# A two-helix minibinder against a Phenylobacterium ATP-binding protein

A tryptophan at the end of a helix is the landmark of this site on an ATP-binding protein from Phenylobacterium sp. Beside it lie a hydrophobic patch of alanines and leucine, a long helix rich in acidic residues, and a loop containing several glycines.

Target sequence, possibly one domain of the protein: MGGGRSRRHKPCDQQSCCDRPDHRLPPTSDRPPVIAKPRAESDTQPATTVRLAVGPGTVTRALSAARTFAGTAGLGADASDRLAVIVEEWVANIVEHGRPAPDSLVTLRLERAGQGVRLAFSDAGVAFDLREAADTGPNLERGGGAGLALIAAWSEVEDYRRVRGRNRLTLRLRS

Starting binder, 73 residues: EEEEEEEEEELEKLITRIVRLIRMIRRIKAFLKANKDNNDEDNKEEREIAMRLIPFLREQLKRLRKKIRKIRQ

Computed backbone of the complex, before any changes:
Amino acid sequence: MGGGRSRRHKPCDQQSCCDRPDHRLPPTSDRPPVIAKPRAESDTQPATTVRLAVGPGTVTRALSAARTFAGTAGLGADASDRLAVIVEEWVANIVEHGRPAPDSLVTLRLERAGQGVRLAFSDAGVAFDLREAADTGPNLERGGGAGLALIAAWSEVEDYRRVRGRNRLTLRLRS
Amino acid sequence: EEEEEEEEEELEKLITRIVRLIRMIRRIKAFLKANKDNNDEDNKEEREIAMRLIPFLREQLKRLRKKIRKIRQ
Repeated sequence: MGGGRSRRHKPCDQQSCCDRPDHRLPPTSDRPPVIAKPRAESDTQPATTVRLAVGPGTVTRALSAARTFAGTAGLGADASDRLAVIVEEWVANIVEHGRPAPDSLVTLRLERAGQGVRLAFSDAGVAFDLREAADTGPNLERGGGAGLALIAAWSEVEDYRRVRGRNRLTLRLRS
Repeated sequence: EEEEEEEEEELEKLITRIVRLIRMIRRIKAFLKANKDNNDEDNKEEREIAMRLIPFLREQLKRLRKKIRKIRQ
């Protein structure tokens, strides 16, 4: 029986077999197939990321990226229009009211996520959580709020956080 | 001369705002038309919210057009 080829010294696993039957297989070969590069779904689903310098063309470029994504992702006309409104209005909110740092970037990522669409925005403007702003509704004296109301009607906030001086907002387009 | 340049910049900003408001109204109307027969309760609520925004957006347009008229006097 010599088998003591244990690792650090040699046990015990002499049983045979043992016999101790249920705990000897080190290989947790239950590891998933684990090449574990978790890329499979992402490789086949449309996504785009754009980085836009704050300036006169920022909103127009964001809208163009949303239209390109909608075409690439095969969105129907209604979903494409709602996506365009959300992107245009949120980026305009950043540029026109968020006071982002000069020369800073607004980052927009659009991607299919299952059958849905996820939008991720990042900006260096003042902290601004959409969920709090949408509760106040449109305000005619400030001249704003209607776009935020549409964003809240047509998307759900998956996450908002402030990291290293940047807002990060993730939305999912409602079906 | 400097005043004329500032007026032109302000006019461009107002026109840009107006174009966006018109586009937003158009897309709200397209959404309402595309979903008029959708009986999903969440969709009905979304349509009601969108429809109530139209008069607000039209009032904003009216105010911006008035501002442009004052600049061009």

The structures and effects on binding described here are a prediction model's estimates, presumably sensible but never measured. Each round makes replacements in the parent sequence, the best design up to that point. Replaced residues always belong to the binder.

Round 1. Ile28Pro with Glu46Leu is predicted to be deleterious. In the parent sequence, Ile28 of the first helix rests on the target's Leu150, while Glu46 of the second meets target Ala153 and Trp154 and pairs with Arg174. The variant cannot be placed reliably. Proline may disrupt the helix, and leucine cannot form the salt bridge, so either could be responsible.

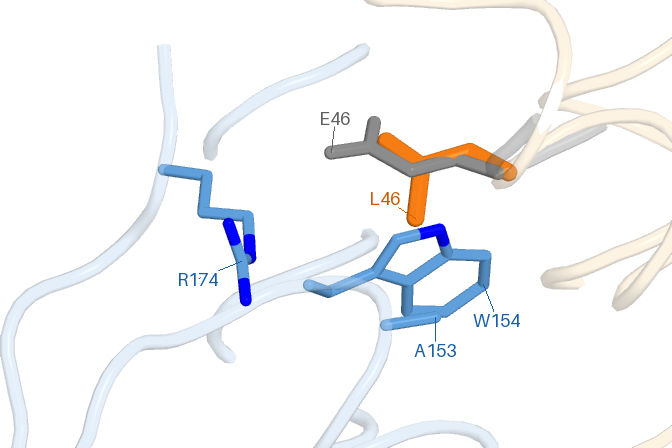
Glu46Leu is overlaid on the earlier pose, with the old side chain gray, the new one orange, and target Ala153, Trp154 and Arg174 blue. Dashes in these pictures mark polar contacts in a single prediction; a bond that most other predictions lack is treated as absent in the text.

Round 2. For Arg17Asp, Phe31Tyr, Leu53Ile and Glu59Lys together, the predicted effect is negative. Beforehand, Phe31 lies against target Arg82 and Trp154, Leu53 covers the hydrophobic patch, Glu59 touches target Leu140, and Arg17 has no stable partner. No dependable arrangement emerges afterward, and the blame cannot be divided.

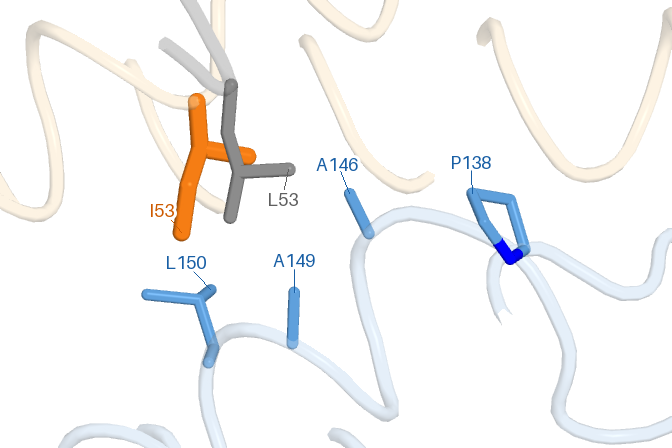
Leu53Ile is shown with target Pro138, Ala146, Ala149 and Leu150.

Round 3. Glu46Asp alone is computed to be unfavorable, and the binder's placement becomes uncertain. Aspartate keeps the charge but is one methylene shorter, which suggests that reach toward the target's Trp154 and Arg174 matters here.

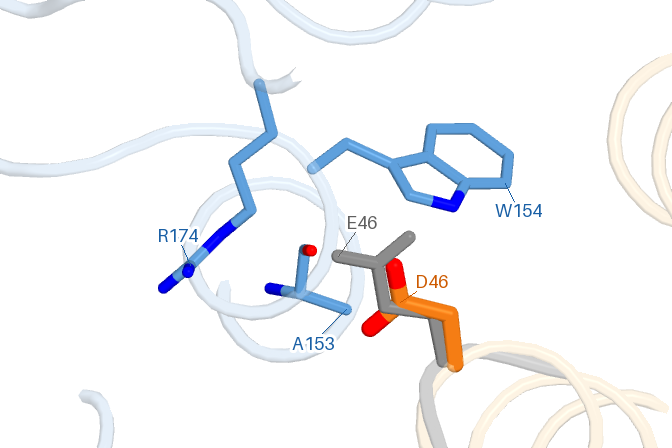
Glu46Asp is overlaid on the earlier pose near target Ala153, Trp154 and Arg174.

Round 4. Phe31Ile with Asn43Thr is predicted to be beneficial, and both enter the parent sequence. Ile31 preserves the packing against target Arg82 and Trp154 and adds Asp81, while position 43 has no lasting contact before or after. Elsewhere, binder Glu46 gains a salt bridge to target Arg82 and leaves Ala153, and binder Arg27 reaches target Ala84. This readjustment may explain the gain, though neither replacement is isolated.

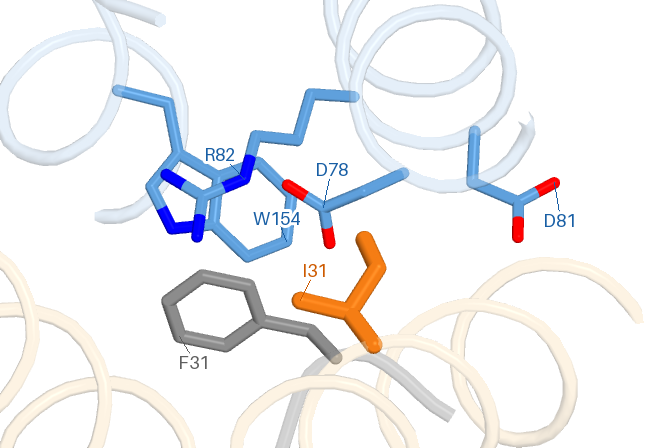
Phe31Ile is shown among target Asp78, Asp81, Arg82 and Trp154.

Round 5. With Arg20Tyr, Arg27Lys, Glu46Ser and Phe56Leu, the design is predicted to bind far worse. In the parent sequence, Arg20 forms salt bridges with target Glu89 and Glu96, Arg27 with target Asp81, and Glu46 with target Arg82, while Phe56 lies along the loop. The variant has no trustworthy fit, plausibly because tyrosine and serine cannot sustain those ion pairs and leucine covers less surface.

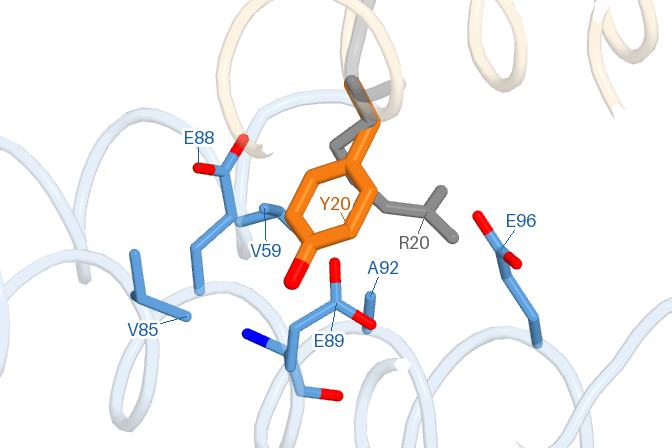
Arg20Tyr is overlaid on the earlier pose near target Glu88, Glu89, Ala92 and Glu96.

Round 6. Glu46Asp, Ala50Thr, Leu53Glu and Leu57Phe are together predicted to be very harmful. Ala50, Leu53 and Leu57 face the hydrophobic surface around the target's Ala146 and Leu150, and the new contacts cannot be established. Burying a carboxylate there is probably costly, larger neighbors may crowd it, and Asp46 already carries a predicted penalty from round 3.

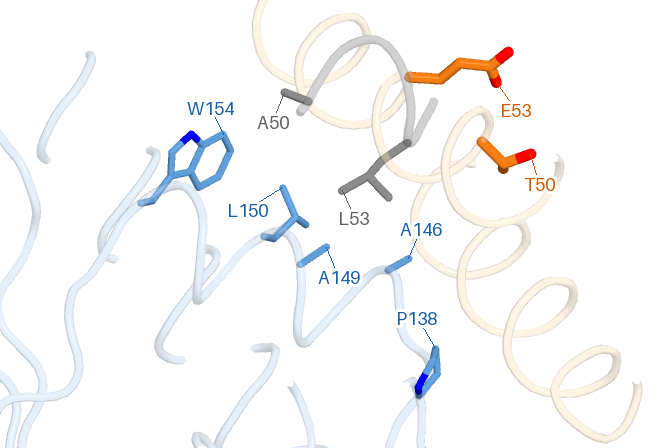
Leu53Glu and Ala50Thr are shown with target Ala146, Ala149, Leu150 and Trp154.

Round 7. The single replacement Arg23Gln is predicted to be strongly deleterious. Arg23, on the first helix, leans on target Leu63 and forms a salt bridge with Glu88. With glutamine, the binder finds no convincing position. A shorter, neutral amide apparently cannot substitute for a long cation beside the acidic helix.

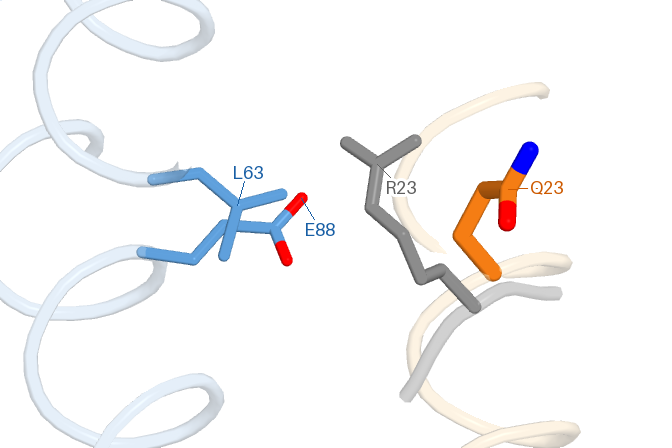
Arg23Gln is shown with target Leu63 and Glu88.

Round 8. Arg27Asn with Ile71Val is computed to be unfavorable. Arg27 pairs with target Asp81 and lies over Ala84 and Val85, despite the like charge of nearby Arg67, whereas Ile71 has no regular partner. Loss of the arginine's reach is the likelier cause, but the variant's geometry is too uncertain to confirm it.

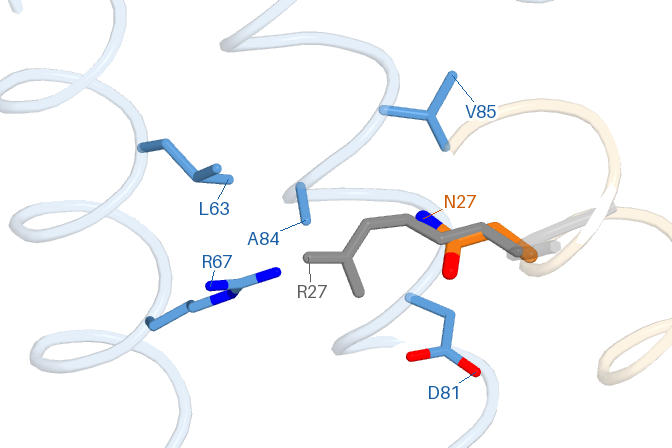
Arg27Asn is shown near target Arg67, Asp81, Ala84 and Val85.

Round 9. Ile31Phe with Leu64Trp is predicted to bind better and becomes the parent sequence. The restored phenylalanine keeps target Arg82 and Trp154 as partners, and Trp64 reaches target Gly143, where leucine makes no steady contact. Binder Glu46 loses its bridge to target Arg82. The large indole may help by extending the interface toward the loop, although it is not tested alone.

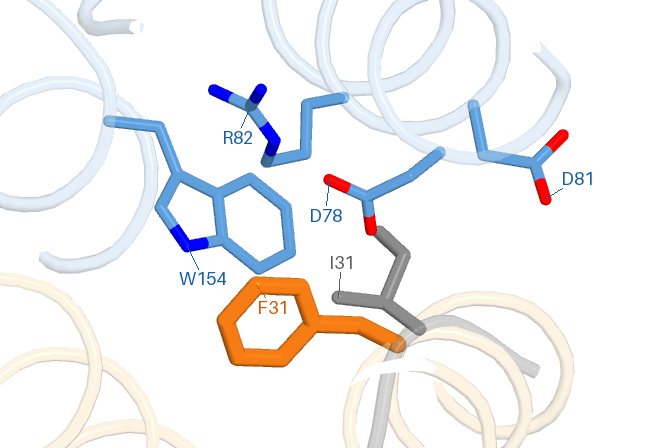
Ile31Phe is shown among target Asp78, Asp81, Arg82 and Trp154.

Round 10. Val19Arg is predicted to be helpful and is carried forward. Neither side chain at this first-helix position consistently touches the target, so contacts do not explain the result. Arginine's greater helix propensity is one possibility.

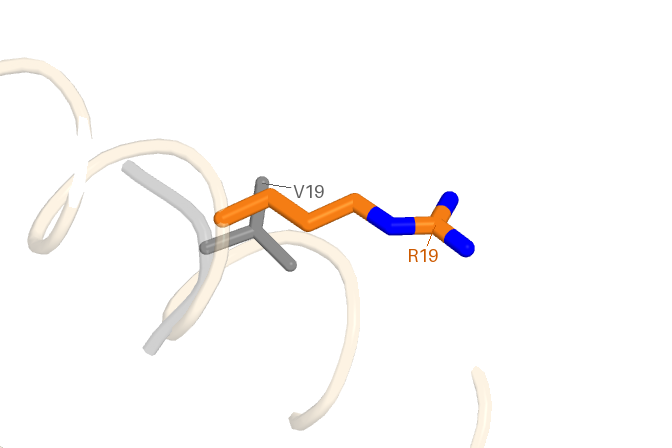
Val19Arg is shown with no target residue close enough to draw.

Round 11. For Lys13Met with Arg17Asp, the predicted effect is strongly negative. Lys13 has no stable partner and Arg17 only grazes target Glu96, yet the variant cannot be positioned with confidence. Removing two positive charges and adding a negative one may weaken longer-range attraction to the acidic helix.

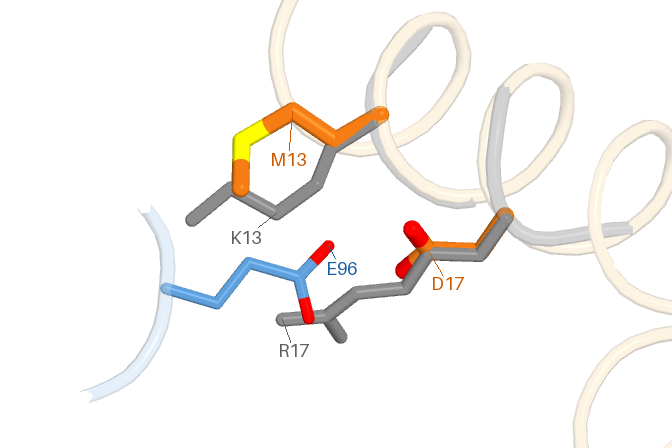
Arg17Asp and Lys13Met are overlaid on the earlier pose near target Glu96.

Round 12. Glu10Arg is predicted to be harmful. Position 10 stays out of regular contact, and the only loss is the packing of binder Arg27 against target Asp81, some distance away. The cause is unclear, but added positive charge is evidently no general remedy.

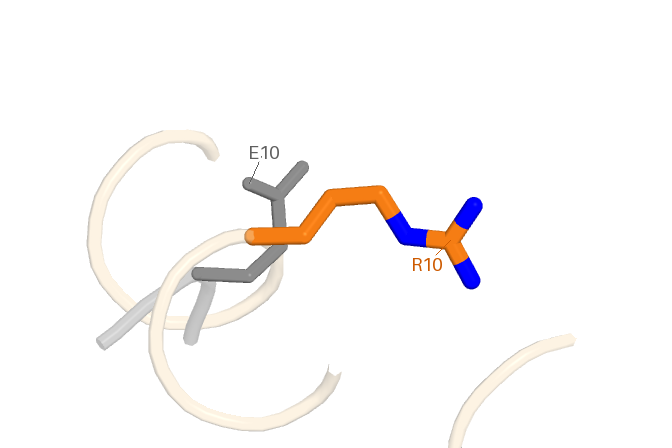
Glu10Arg is shown with no target residue within drawing range.

Round 13. Glu46His, Ile49Val, Leu57Ala and Arg63Tyr are computed to be favorable as a set, and all join the parent sequence. The binder shifts, and His46 hydrogen-bonds to the target's Asp78 and Arg82, with further bonds involving backbone atoms at Trp154 and Ser175. Imidazole can both donate and accept hydrogen bonds, which may suit this corner of mixed charge. Val49 adds target Trp154 to its Ala153 contact, Ala57 largely withdraws from target Ala146, and Tyr63 meets target Leu140 and Glu141, which the arginine does not. The credit belongs to the group.

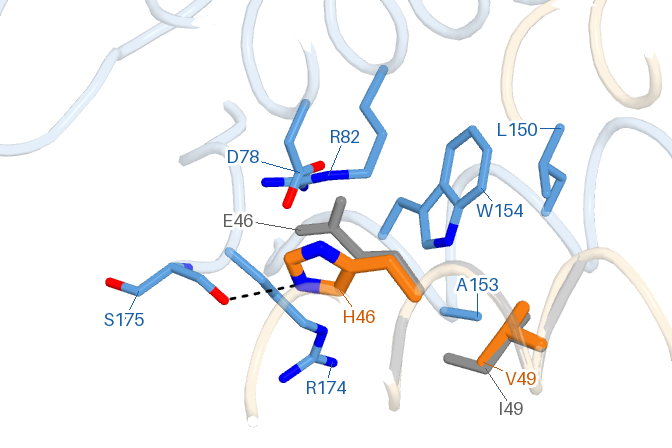
Glu46His and Ile49Val are shown near target Asp78, Arg82, Trp154 and Ser175, with the old binder overlaid on the new pose.

Round 14. Thr16Ile, Arg27Asn, Ile28Leu and Leu53Thr are predicted to be roughly neutral, and the parent sequence stands. Asn27 substitutes a hydrogen bond for the salt bridge to target Glu88, Ile16 loosens contact with target Glu96, and Thr53 keeps target Leu150 but loses Ala149. Leu28 adds target Trp154, perhaps offsetting these losses. Unlike in round 8, Arg27 appears dispensable in this setting.

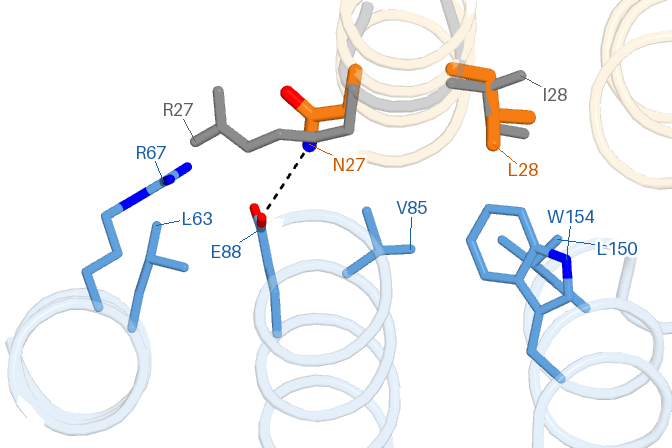
Arg27Asn and Ile28Leu are shown with target Val85, Glu88, Leu150 and Trp154.

Round 15. Leu53Gln with Trp64Gln is predicted to be essentially harmless, but is not retained. Gln53 holds target Leu150 while giving up Ala149, and Gln64 skims the loop much as tryptophan does in this pose. Position 53 seems to tolerate an uncharged polar residue that still offers some carbon surface.

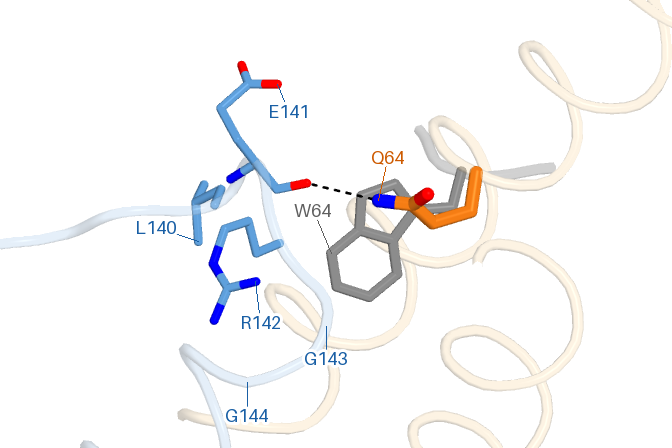
Trp64Gln is shown beside the target loop from Leu140 to Gly144.

Round 16. The variant carrying Arg27His, Phe31Met, Thr43Arg and Leu53Lys is predicted to bind much worse. In the parent sequence, Arg27 pairs with target Glu88, Phe31 sits against target Trp154, Thr43 now hydrogen-bonds to target Asp78, and Leu53 covers the hydrophobic patch. No credible complex results. A charge at position 53 is again a suspect, although three other contacts change with it.

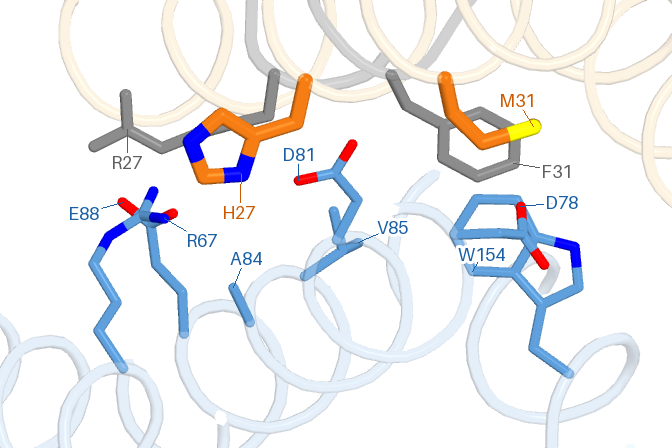
Phe31Met and Arg27His are shown near target Asp81, Val85, Glu88 and Trp154.

Round 17. Phe31Gln with Glu59Asp is computed to be highly unfavorable. Gln31 gains a hydrogen bond to target Asp78 but loses the packing against Arg82, and Asp59 gives up a faint contact with target Leu140. Binder Asn35 and Thr43 also lose their hydrogen bonds around target Asp78. Hydrophobic bulk at position 31 may therefore support the neighboring polar contacts.

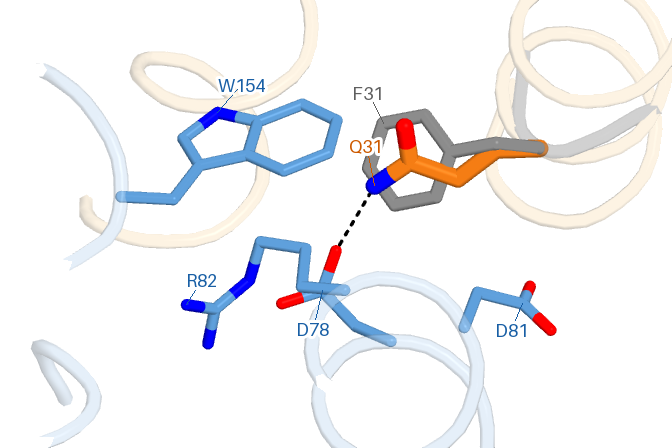
Phe31Gln is shown among target Asp78, Asp81, Arg82 and Trp154, with the old binder overlaid on the new pose.

Round 18. For Asn35His with Gln60Asn, the predicted effect is positive, and both are kept. His35 preserves the hydrogen bond to target Asp81 and trades one to the Asp78 backbone for packing against Ala77. Asn60 retains target Leu140 and the bond to the Ala146 backbone, but drops those to Asn139 and Arg142. Binder Met24, Phe56 and Trp64 gain contacts with target Leu150, Ala149 and Leu140, respectively. Although some other packing is lost, a snugger fit may outweigh the missing hydrogen bonds.

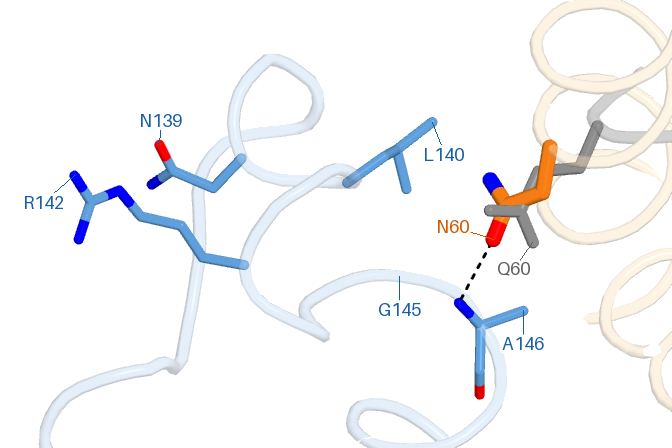
Gln60Asn is shown with target Asn139, Leu140, Arg142, Gly145 and Ala146.

The design from round 18 is the best overall, with a confidently modelled interface, and is predicted to bind far better than the start. It carries Val19Arg, Asn35His, Asn43Thr, Glu46His, Ile49Val, Leu57Ala, Gln60Asn, Arg63Tyr and Leu64Trp.

Final sequence: EEEEEEEEEELEKLITRIRRLIRMIRRIKAFLKAHKDNNDEDTKEHREVAMRLIPFARENLKYWRKKIRKIRQ

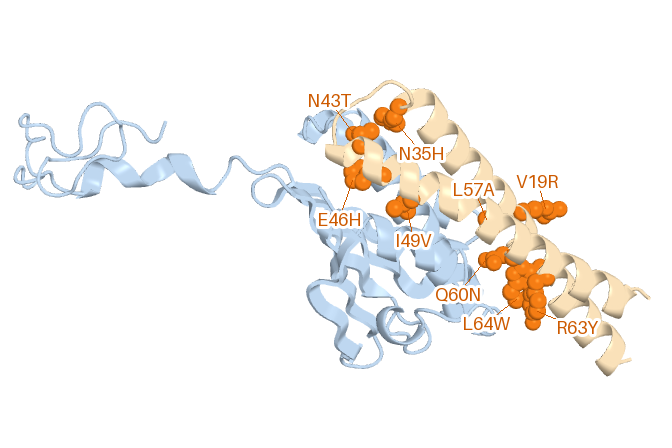
The final complex shows the target in pale blue and the binder in pale orange, with side chains that differ from the start as orange spheres.

Along the target's acidic helix, the predictions favor long cations: binder Arg20 against target Glu89 and Glu96, and binder Arg23, the best-supported case, against target Glu88. Near the target's Trp154, they favor phenylalanine or isoleucine at binder position 31, surrounded by hydrogen-bonding residues such as His35, Thr43 and His46. On the hydrophobic patch, the preferred design places binder Met24, Val49, Leu53 and Phe56, while Asn60 and the aromatic Tyr63 and Trp64 engage the loop.

The predictions disfavor glutamine at binder position 23 and aspartate at 46. On the weaker evidence of combined replacements, they also argue against proline within the first helix, an acid at 17, a polar amide at 31, and a charge of either sign at 53.